Biochemist: The target is a YbbR-like protein from Desulfobacterales, possibly a single domain of it. Where does our helical minibinder sit?

Target: MLQGNLQKFADIRPKRIILRGSPGQTIKAQVEITPRIKYPFKIISAMATQRKYIKFSIADAKKSNSGSYVLTVENLKKEIGRYNDVIYLKTDSKLRPAIPIYVIGNILSIPSNREK

Starting binder: DLEEKILKKILSLANKLINFLFYLLEKSGGGGDDDDRRKRLFRLIQKVQGIVEYLYDIIEEREERNKERRRRRRRRRRRRRRRIRIET

Folding the sequences together gives this model.
Amino acid sequence: MLQGNLQKFADIRPKRIILRGSPGQTIKAQVEITPRIKYPFKIISAMATQRKYIKFSIADAKKSNSGSYVLTVENLKKEIGRYNDVIYLKTDSKLRPAIPIYVIGNILSIPSNREK
Amino acid sequence: DLEEKILKKILSLANKLINFLFYLLEKSGGGGDDDDRRKRLFRLIQKVQGIVEYLYDIIEEREERNKERRRRRRRRRRRRRRRIRIET
Repeated sequence: MLQGNLQKFADIRPKRIILRGSPGQTIKAQVEITPRIKYPFKIISAMATQRKYIKFSIADAKKSNSGSYVLTVENLKKEIGRYNDVIYLKTDSKLRPAIPIYVIGNILSIPSNREK
Repeated sequence: DLEEKILKKILSLANKLINFLFYLLEKSGGGGDDDDRRKRLFRLIQKVQGIVEYLYDIIEEREERNKERRRRRRRRRRRRRRRIRIET
């Protein structure tokens, strides 16, 4: 069952990364990845498919006893526009060696009514 | 059982292939535009991951059967051991 396979191995919250904002703003988002107790694994590295409009880092979540990770993603797009990317997490799991994290960027103009 | 050993060997090879595909992605950080090649390599990773998921489901079902057999044997051994302990 395709829809349930990733949830079987990990809890991913939120399910995708959305980077929404305006040019010039610092736009970041985070996702927490928690291995299920039945299928423990470690995240070894992470790679973006496109690499063009994002930078990211991954770190252990200090507060978790379950070996959770926090992936932080920042927008690098300087112009108005939309983009998507996928960050693949390489794991030491024999059952799920690759985990995709979907990223959506939506860079919009600053609303003109901000000044009013 | 031999069938389970074969399935685990195929799973191991699929994992090694995914690791090799990641290695190729890591190695190809050089100059030039290689976005299409990267997309193809990630698509291959996705396809092989599907094979890993399929093999995992088969192996998991077999392991659950083996756990039930082991639990039944442990229960029988504990009943025999309790009987011996009471007699001593």

Structural biologist: Its first two helices cover a strand surface bearing the target's Met47 and Tyr88, the loops around Arg51 and Pro97, and a helix carrying Asn5, Lys8 and Phe9. All structures and effects here come from prediction, not measurement.

Biochemist: Take the first step on the binder, phenylalanine 42 to leucine. Is it affinity-enhancing, affinity-reducing or neutral?

Structural biologist: Strongly affinity-reducing, by prediction. Phe42, in the second helix, lies against the target's Met47, Ala48, Thr49 and Tyr88. Leucine gives no reliable placement of the binder, suggesting that this patch needs more than a hydrophobic side chain.

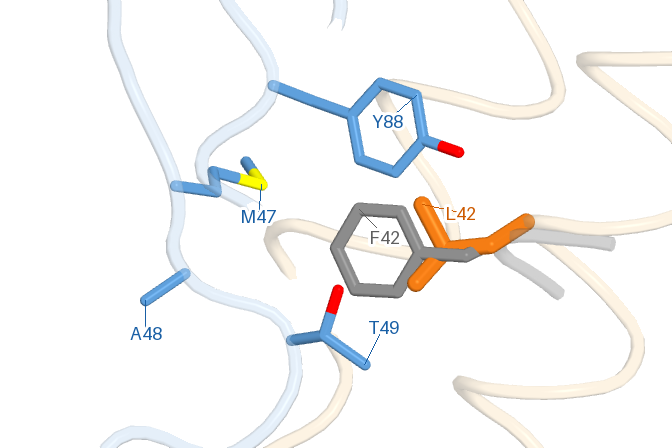
Phenylalanine 42 to leucine beside Met47, Ala48, Thr49 and Tyr88, with the old side chain gray, the new orange and target residues blue. In every panel, a dashed line is a polar contact in that particular model; the text goes by what most predictions agree on, which may be fewer bonds.

Biochemist: Suppose I order aspartate 35 to serine with arginine 38 to methionine. Does it bind better or worse than the running best?

Structural biologist: Much worse, the prediction says. Arg38 hydrogen-bonds to the backbone of target Ala48 and Thr49, which methionine's side chain cannot do. Position 35 has no stable contact either way, so I suspect the arginine, though neither substitution is isolated.

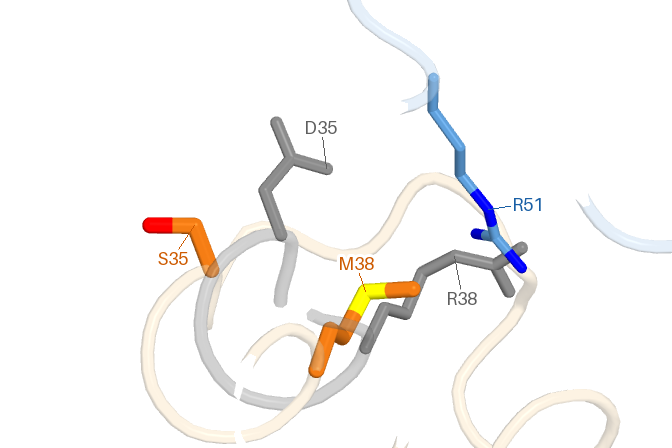
Arginine 38 to methionine and aspartate 35 to serine near target Arg51, with the old binder overlaid on the new pose.

Biochemist: Does binding survive asparagine 19 to tyrosine with valine 52 to tyrosine?

Structural biologist: Yes, predicted binding is about unchanged. In the first helix, Asn19 only grazes target Lys90, whereas Tyr19 rests on Lys90 and Pro97 and hydrogen-bonds to the Thr91 and Ser93 backbone. Position 52 keeps touching target Leu95. Binder Gln46 and Gln49 lose contacts, perhaps offsetting the gains.

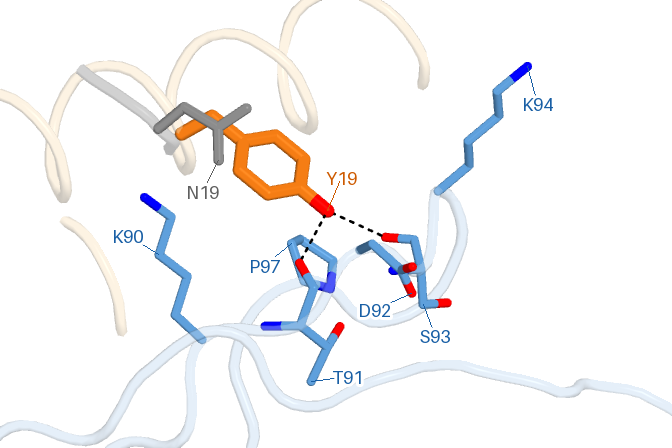
Asparagine 19 to tyrosine beside the target's Lys90, Thr91, Ser93 and Pro97.

Biochemist: Is the interaction likely to be reinforced by glutamate 60 to tryptophan?

Structural biologist: No, it is predicted to stay much as it is. Glu60's salt bridge to target Lys8 disappears and tryptophan finds no lasting partner, so that bridge looks dispensable.

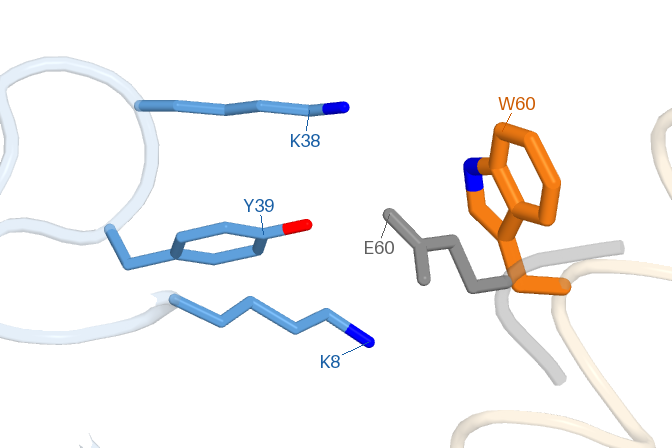
Glutamate 60 to tryptophan near target Lys8, Lys38 and Tyr39.

Biochemist: Might phenylalanine 42 to methionine be expected to bind more poorly?

Structural biologist: Yes, far poorer binding is expected. The ring's packing from target Met47 to Tyr88 gives way to an uncertain pose. A flexible chain apparently cannot replace that flat face.

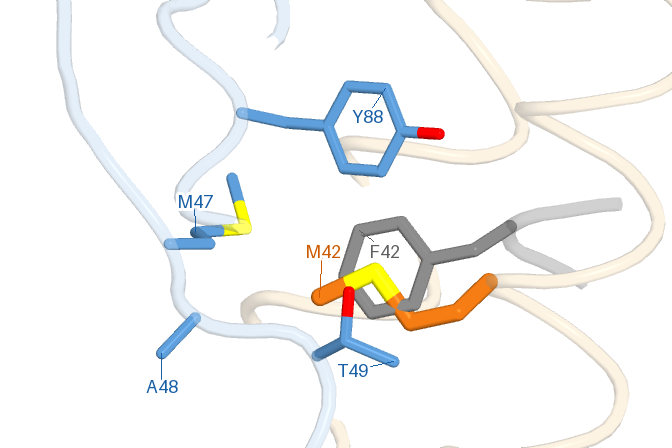
Phenylalanine 42 to methionine beside target Met47, Ala48, Thr49 and Tyr88.

Biochemist: How would you classify phenylalanine 42 to asparagine with glutamate 60 to tyrosine?

Structural biologist: Affinity-reducing in the model. Asn42 gives up target Met47 and Ala48 but keeps Thr49 and Tyr88, adding hydrogen bonds to the latter that may partly compensate. Tyr60 loses the bridge to target Lys8. Since that loss was tolerated before, position 42 is the likelier cause.

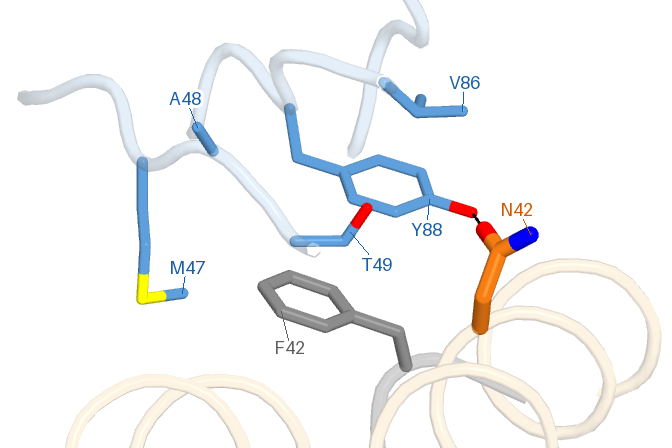
Phenylalanine 42 to asparagine among target Met47, Thr49, Val86 and Tyr88.

Biochemist: Which category fits glutamate 26 to tryptophan with glutamine 49 to valine?

Structural biologist: Predicted to reduce affinity sharply. Glu26 touches target Met47, while Gln49 lies along Arg96 and Pro97 and hydrogen-bonds to the Ala98 backbone. The variant has no dependable pose. Valine cannot supply that side-chain bond and tryptophan may crowd its neighbours, so either could be responsible.

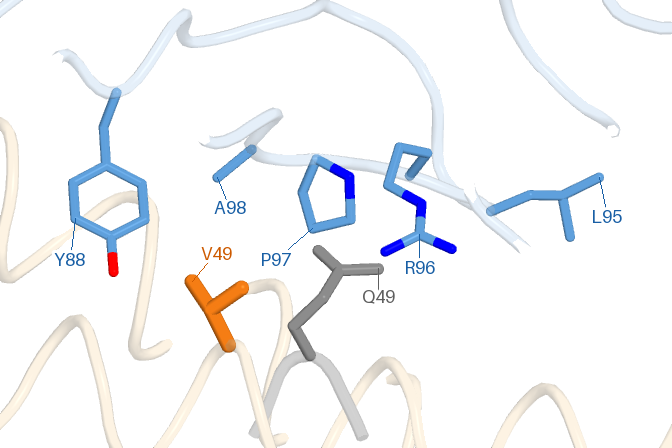
Glutamine 49 to valine beside target Arg96, Pro97 and Ala98.

Biochemist: If I order glutamate 26 to aspartate with phenylalanine 42 to histidine, is binding better or worse?

Structural biologist: Neither, it computes as about the same. Asp26 still touches target Met47. His42 leaves Met47, Ala48 and Thr49, lying against Val86 and Tyr88 and hydrogen-bonding to the tyrosine, while binder Leu25 and Ser28 reach target Arg51. A flat ring with polar contacts may be a workable alternative, but the starting design remains the running best.

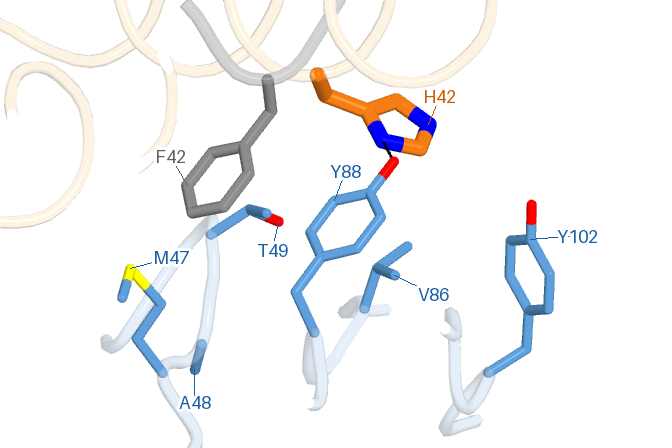
Phenylalanine 42 to histidine among target Met47, Thr49, Val86 and Tyr88.

Biochemist: Does binding come through glutamine 46 to histidine intact?

Structural biologist: Yes, and it is predicted to improve. Gln46, in the second helix, packs against target Tyr88 and hydrogen-bonds to it, whereas histidine only brushes it. The contacts don't explain the gain. His46 is carried forward into the running best.

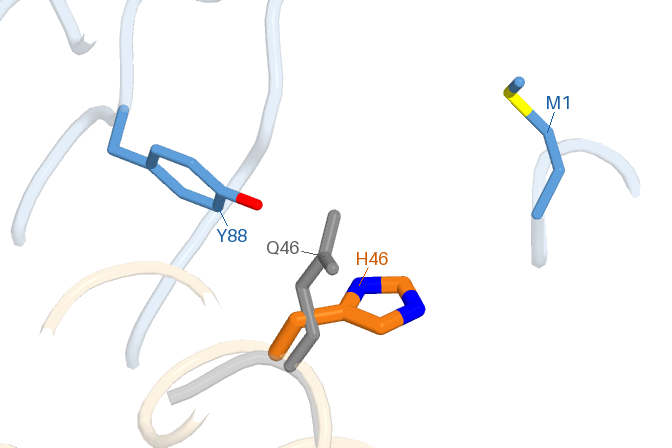
Glutamine 46 to histidine near target Met1 and Tyr88.

Biochemist: Would phenylalanine 42 to isoleucine with glutamate 53 to aspartate reinforce the interaction?

Structural biologist: No, the model has it badly undermined. Phe42's packing and Glu53's links to target Asn5 and Arg96 give way to an unreliable pose. Isoleucine resembles the earlier aliphatic replacements at 42, which makes it my suspect.

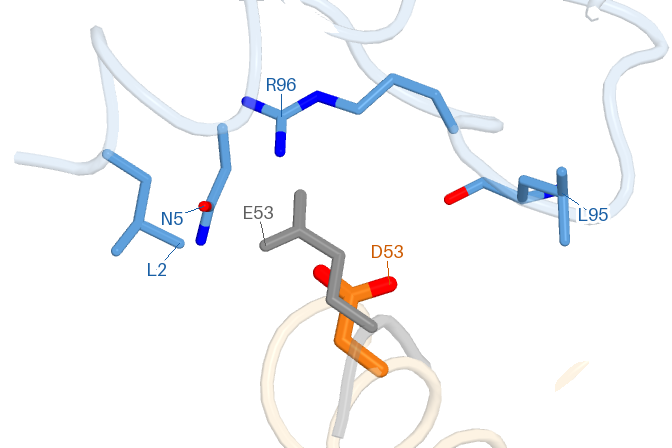
Glutamate 53 to aspartate near target Asn5 and Arg96, with the variant overlaid on the earlier design's pose.

Biochemist: Should I expect poorer binding from leucine 25 to phenylalanine with glutamate 53 to aspartate?

Structural biologist: Yes, much poorer in the prediction, and again the placement is uncertain. Leu25 sits against target Met47, where a ring may be too bulky. Aspartate also shortens the reach toward target Asn5 and Arg96, and this pair cannot separate the effects.

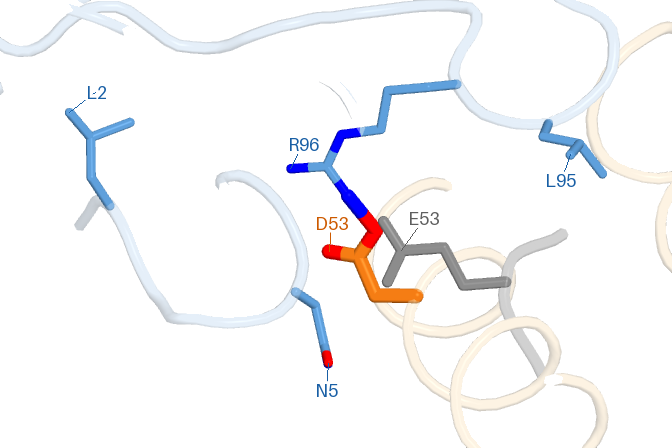
Glutamate 53 to aspartate among target Leu2, Asn5, Leu95 and Arg96.

Biochemist: Classify asparagine 19 to tyrosine with tyrosine 56 to lysine.

Structural biologist: Affinity-enhancing, as modelled. Tyr19 again replaces a glancing contact with packing on target Lys90 and Pro97 and bonds to the Thr91 and Ser93 backbone. Tyr56 touches target Leu95; lysine touches Phe9 too, presumably through its hydrocarbon stem, despite the like charge of nearby Lys8. Tyr19 gave no net gain with its earlier partner, so neither takes sole credit. Both join the running best.

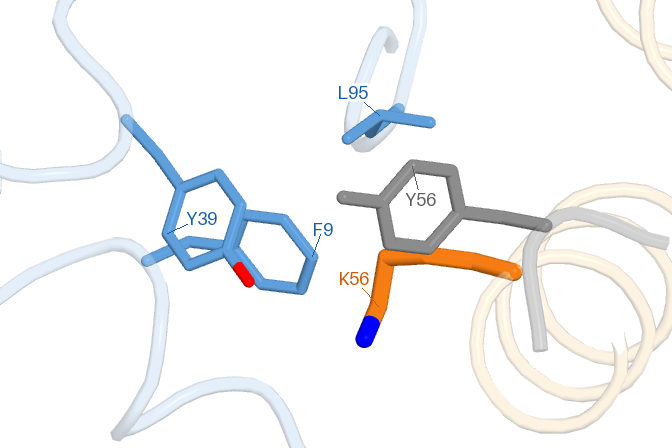
Tyrosine 56 to lysine beside target Phe9, Tyr39 and Leu95.

Biochemist: And how do you categorise valine 52 to isoleucine with glutamate 53 to aspartate?

Structural biologist: Predicted to enhance affinity, and both are kept. Val52 touches target Leu95, and the slightly larger isoleucine also reaches Pro97, plausibly filling that hydrophobic patch better. Asp53 preserves the contact with target Asn5 and the salt bridge to Arg96. Aspartate is thus tolerated here, which hints that its earlier partners caused those drops.

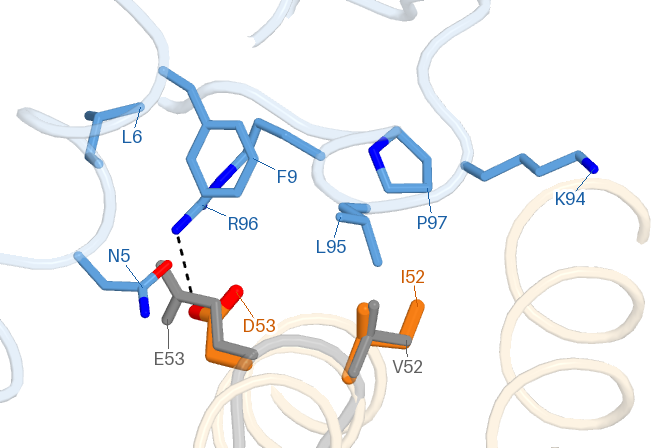
Glutamate 53 to aspartate and valine 52 to isoleucine near target Asn5, Leu95, Arg96 and Pro97.

Biochemist: Say I order phenylalanine 42 to leucine on this background. Better or worse than the running best?

Structural biologist: Far worse; predicted binding drops steeply. Leucine keeps target Thr49 and Tyr88 but misses Met47 and Ala48. Binder Gln49 and Ile52 also lose hold of target Leu95, so the ring may help seat the whole helix.

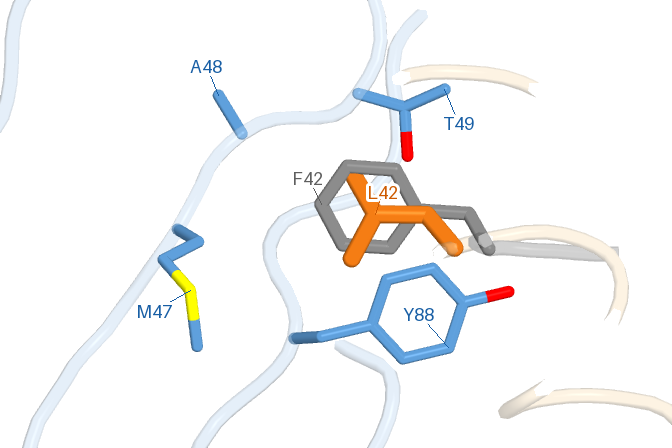
Phenylalanine 42 to leucine beside target Met47, Ala48, Thr49 and Tyr88.

Biochemist: Does binding survive phenylalanine 22 to leucine with lysine 39 to alanine?

Structural biologist: No, it weakens greatly in the model. Phe22 spans target Met47, Lys90 and Ala98; leucine keeps Ala98 and meets Tyr88 instead. Binder Glu26 loses its bridge to target Lys90, and Arg38 its bond to Ala48. Lys39 only skims target Thr49 and Gln50, so losing the ring probably matters more than the alanine.

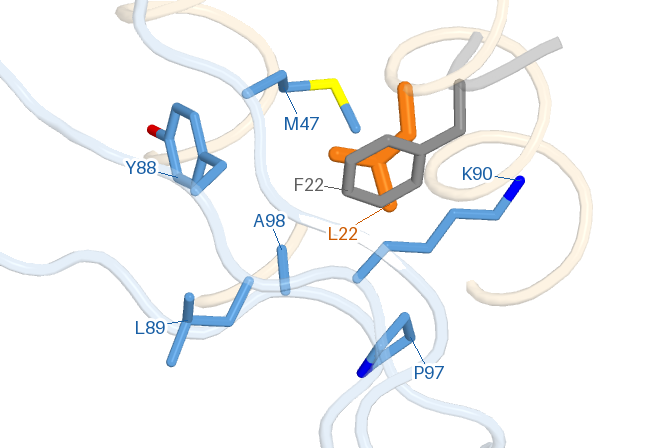
Phenylalanine 22 to leucine among target Met47, Tyr88, Lys90 and Ala98.

Biochemist: Is arginine 62 to glutamate likely to strengthen the interaction?

Structural biologist: No, it is expected to leave it as is. Neither side chain at this second-helix position holds a contact with the target, consistent with the charge reversal mattering little.

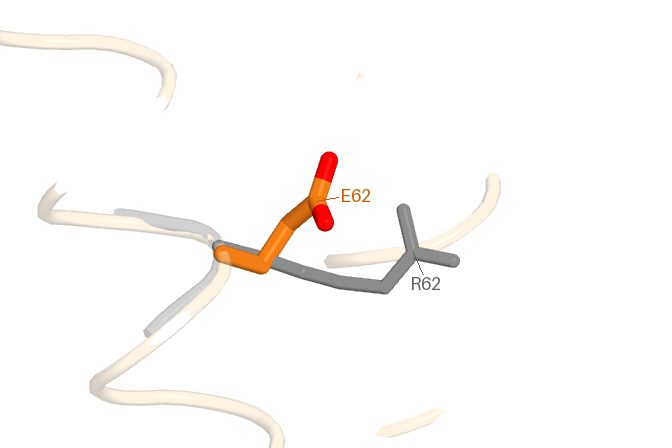
Arginine 62 to glutamate, with no target residue close enough to draw.

Biochemist: Might phenylalanine 42 to leucine together with arginine 62 to glutamate bind more poorly?

Structural biologist: Yes, far weaker binding is predicted. Leucine again misses target Met47 and Ala48, and Glu62 touches nothing steadily. Binder Glu60 regains its bridge to target Lys8 without rescuing the design. The single substitutions point to leucine as the cause.

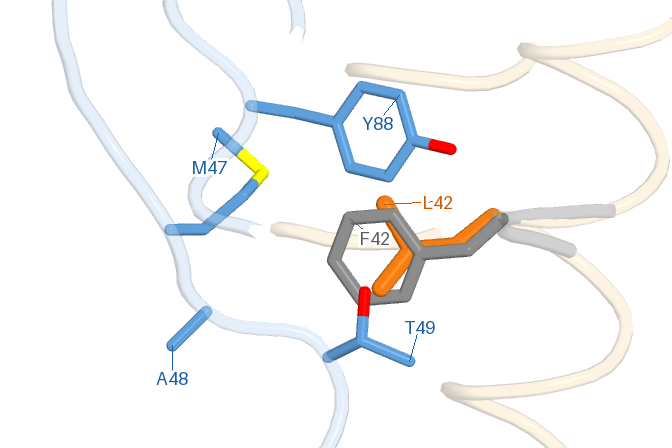
Phenylalanine 42 to leucine against the target's Met47, Ala48, Thr49 and Tyr88.

Biochemist: Where would you class glycine 29 to glutamate?

Structural biologist: Neutral, by prediction. Gly29, in the loop between the helices, hardly meets target Arg51, while glutamate forms a salt bridge with it. An exposed charge pair on a flexible loop may be worth little, and it is not kept.

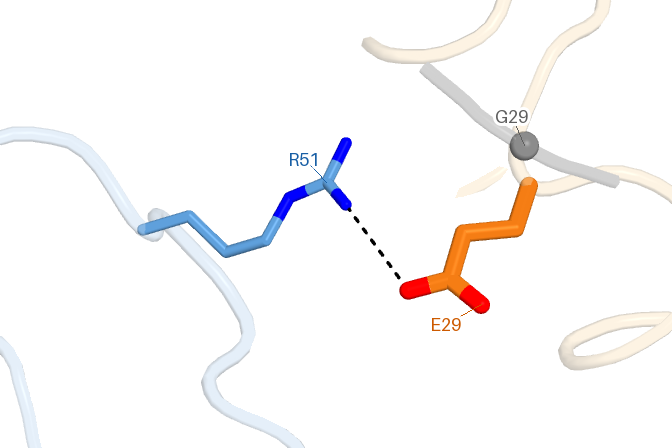
Glycine 29 to glutamate beside target Arg51.

Biochemist: Which design comes out best overall?

Structural biologist: The one carrying Tyr19, His46, Ile52, Asp53 and Lys56. Its interface is modelled with confidence, and it is predicted to bind far better than the start.

Final binder: DLEEKILKKILSLANKLIYFLFYLLEKSGGGGDDDDRRKRLFRLIHKVQGIIDYLKDIIEEREERNKERRRRRRRRRRRRRRRIRIET

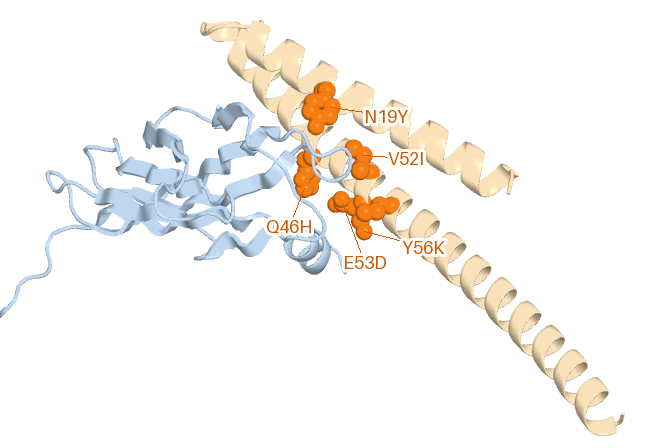
The whole final complex, with the target pale blue, the binder pale orange and side chains that differ from the start as orange spheres.

Biochemist: So what does this target want from a binder?

Structural biologist: The predictions favor flat rings over the strands: binder Phe42 against target Met47 and Tyr88 and, less certainly, Phe22 against Met47 and Lys90. Around the target's Pro97 loop, they favor a design with Tyr19 bonding to backbone and a medium-sized hydrophobic residue such as Ile52 on Leu95 and Pro97. Binder Arg38 and Gln49 supply further hydrogen bonds to target backbone and seem worth keeping. An acid at 53 pairs with target Arg96, and Lys56 suits Phe9 and Leu95, although these were only changed in pairs. Histidine is preferred to glutamine at 46, for unclear reasons.

They disfavor aliphatic side chains at 42, where only histidine, alongside Asp26, matches phenylalanine. Added bulk at 25 or 26 is suspect, on paired evidence alone. Charge changes at binder positions 29, 60 and 62 make little predicted difference, so central packing and backbone hydrogen bonds deserve priority over peripheral salt bridges.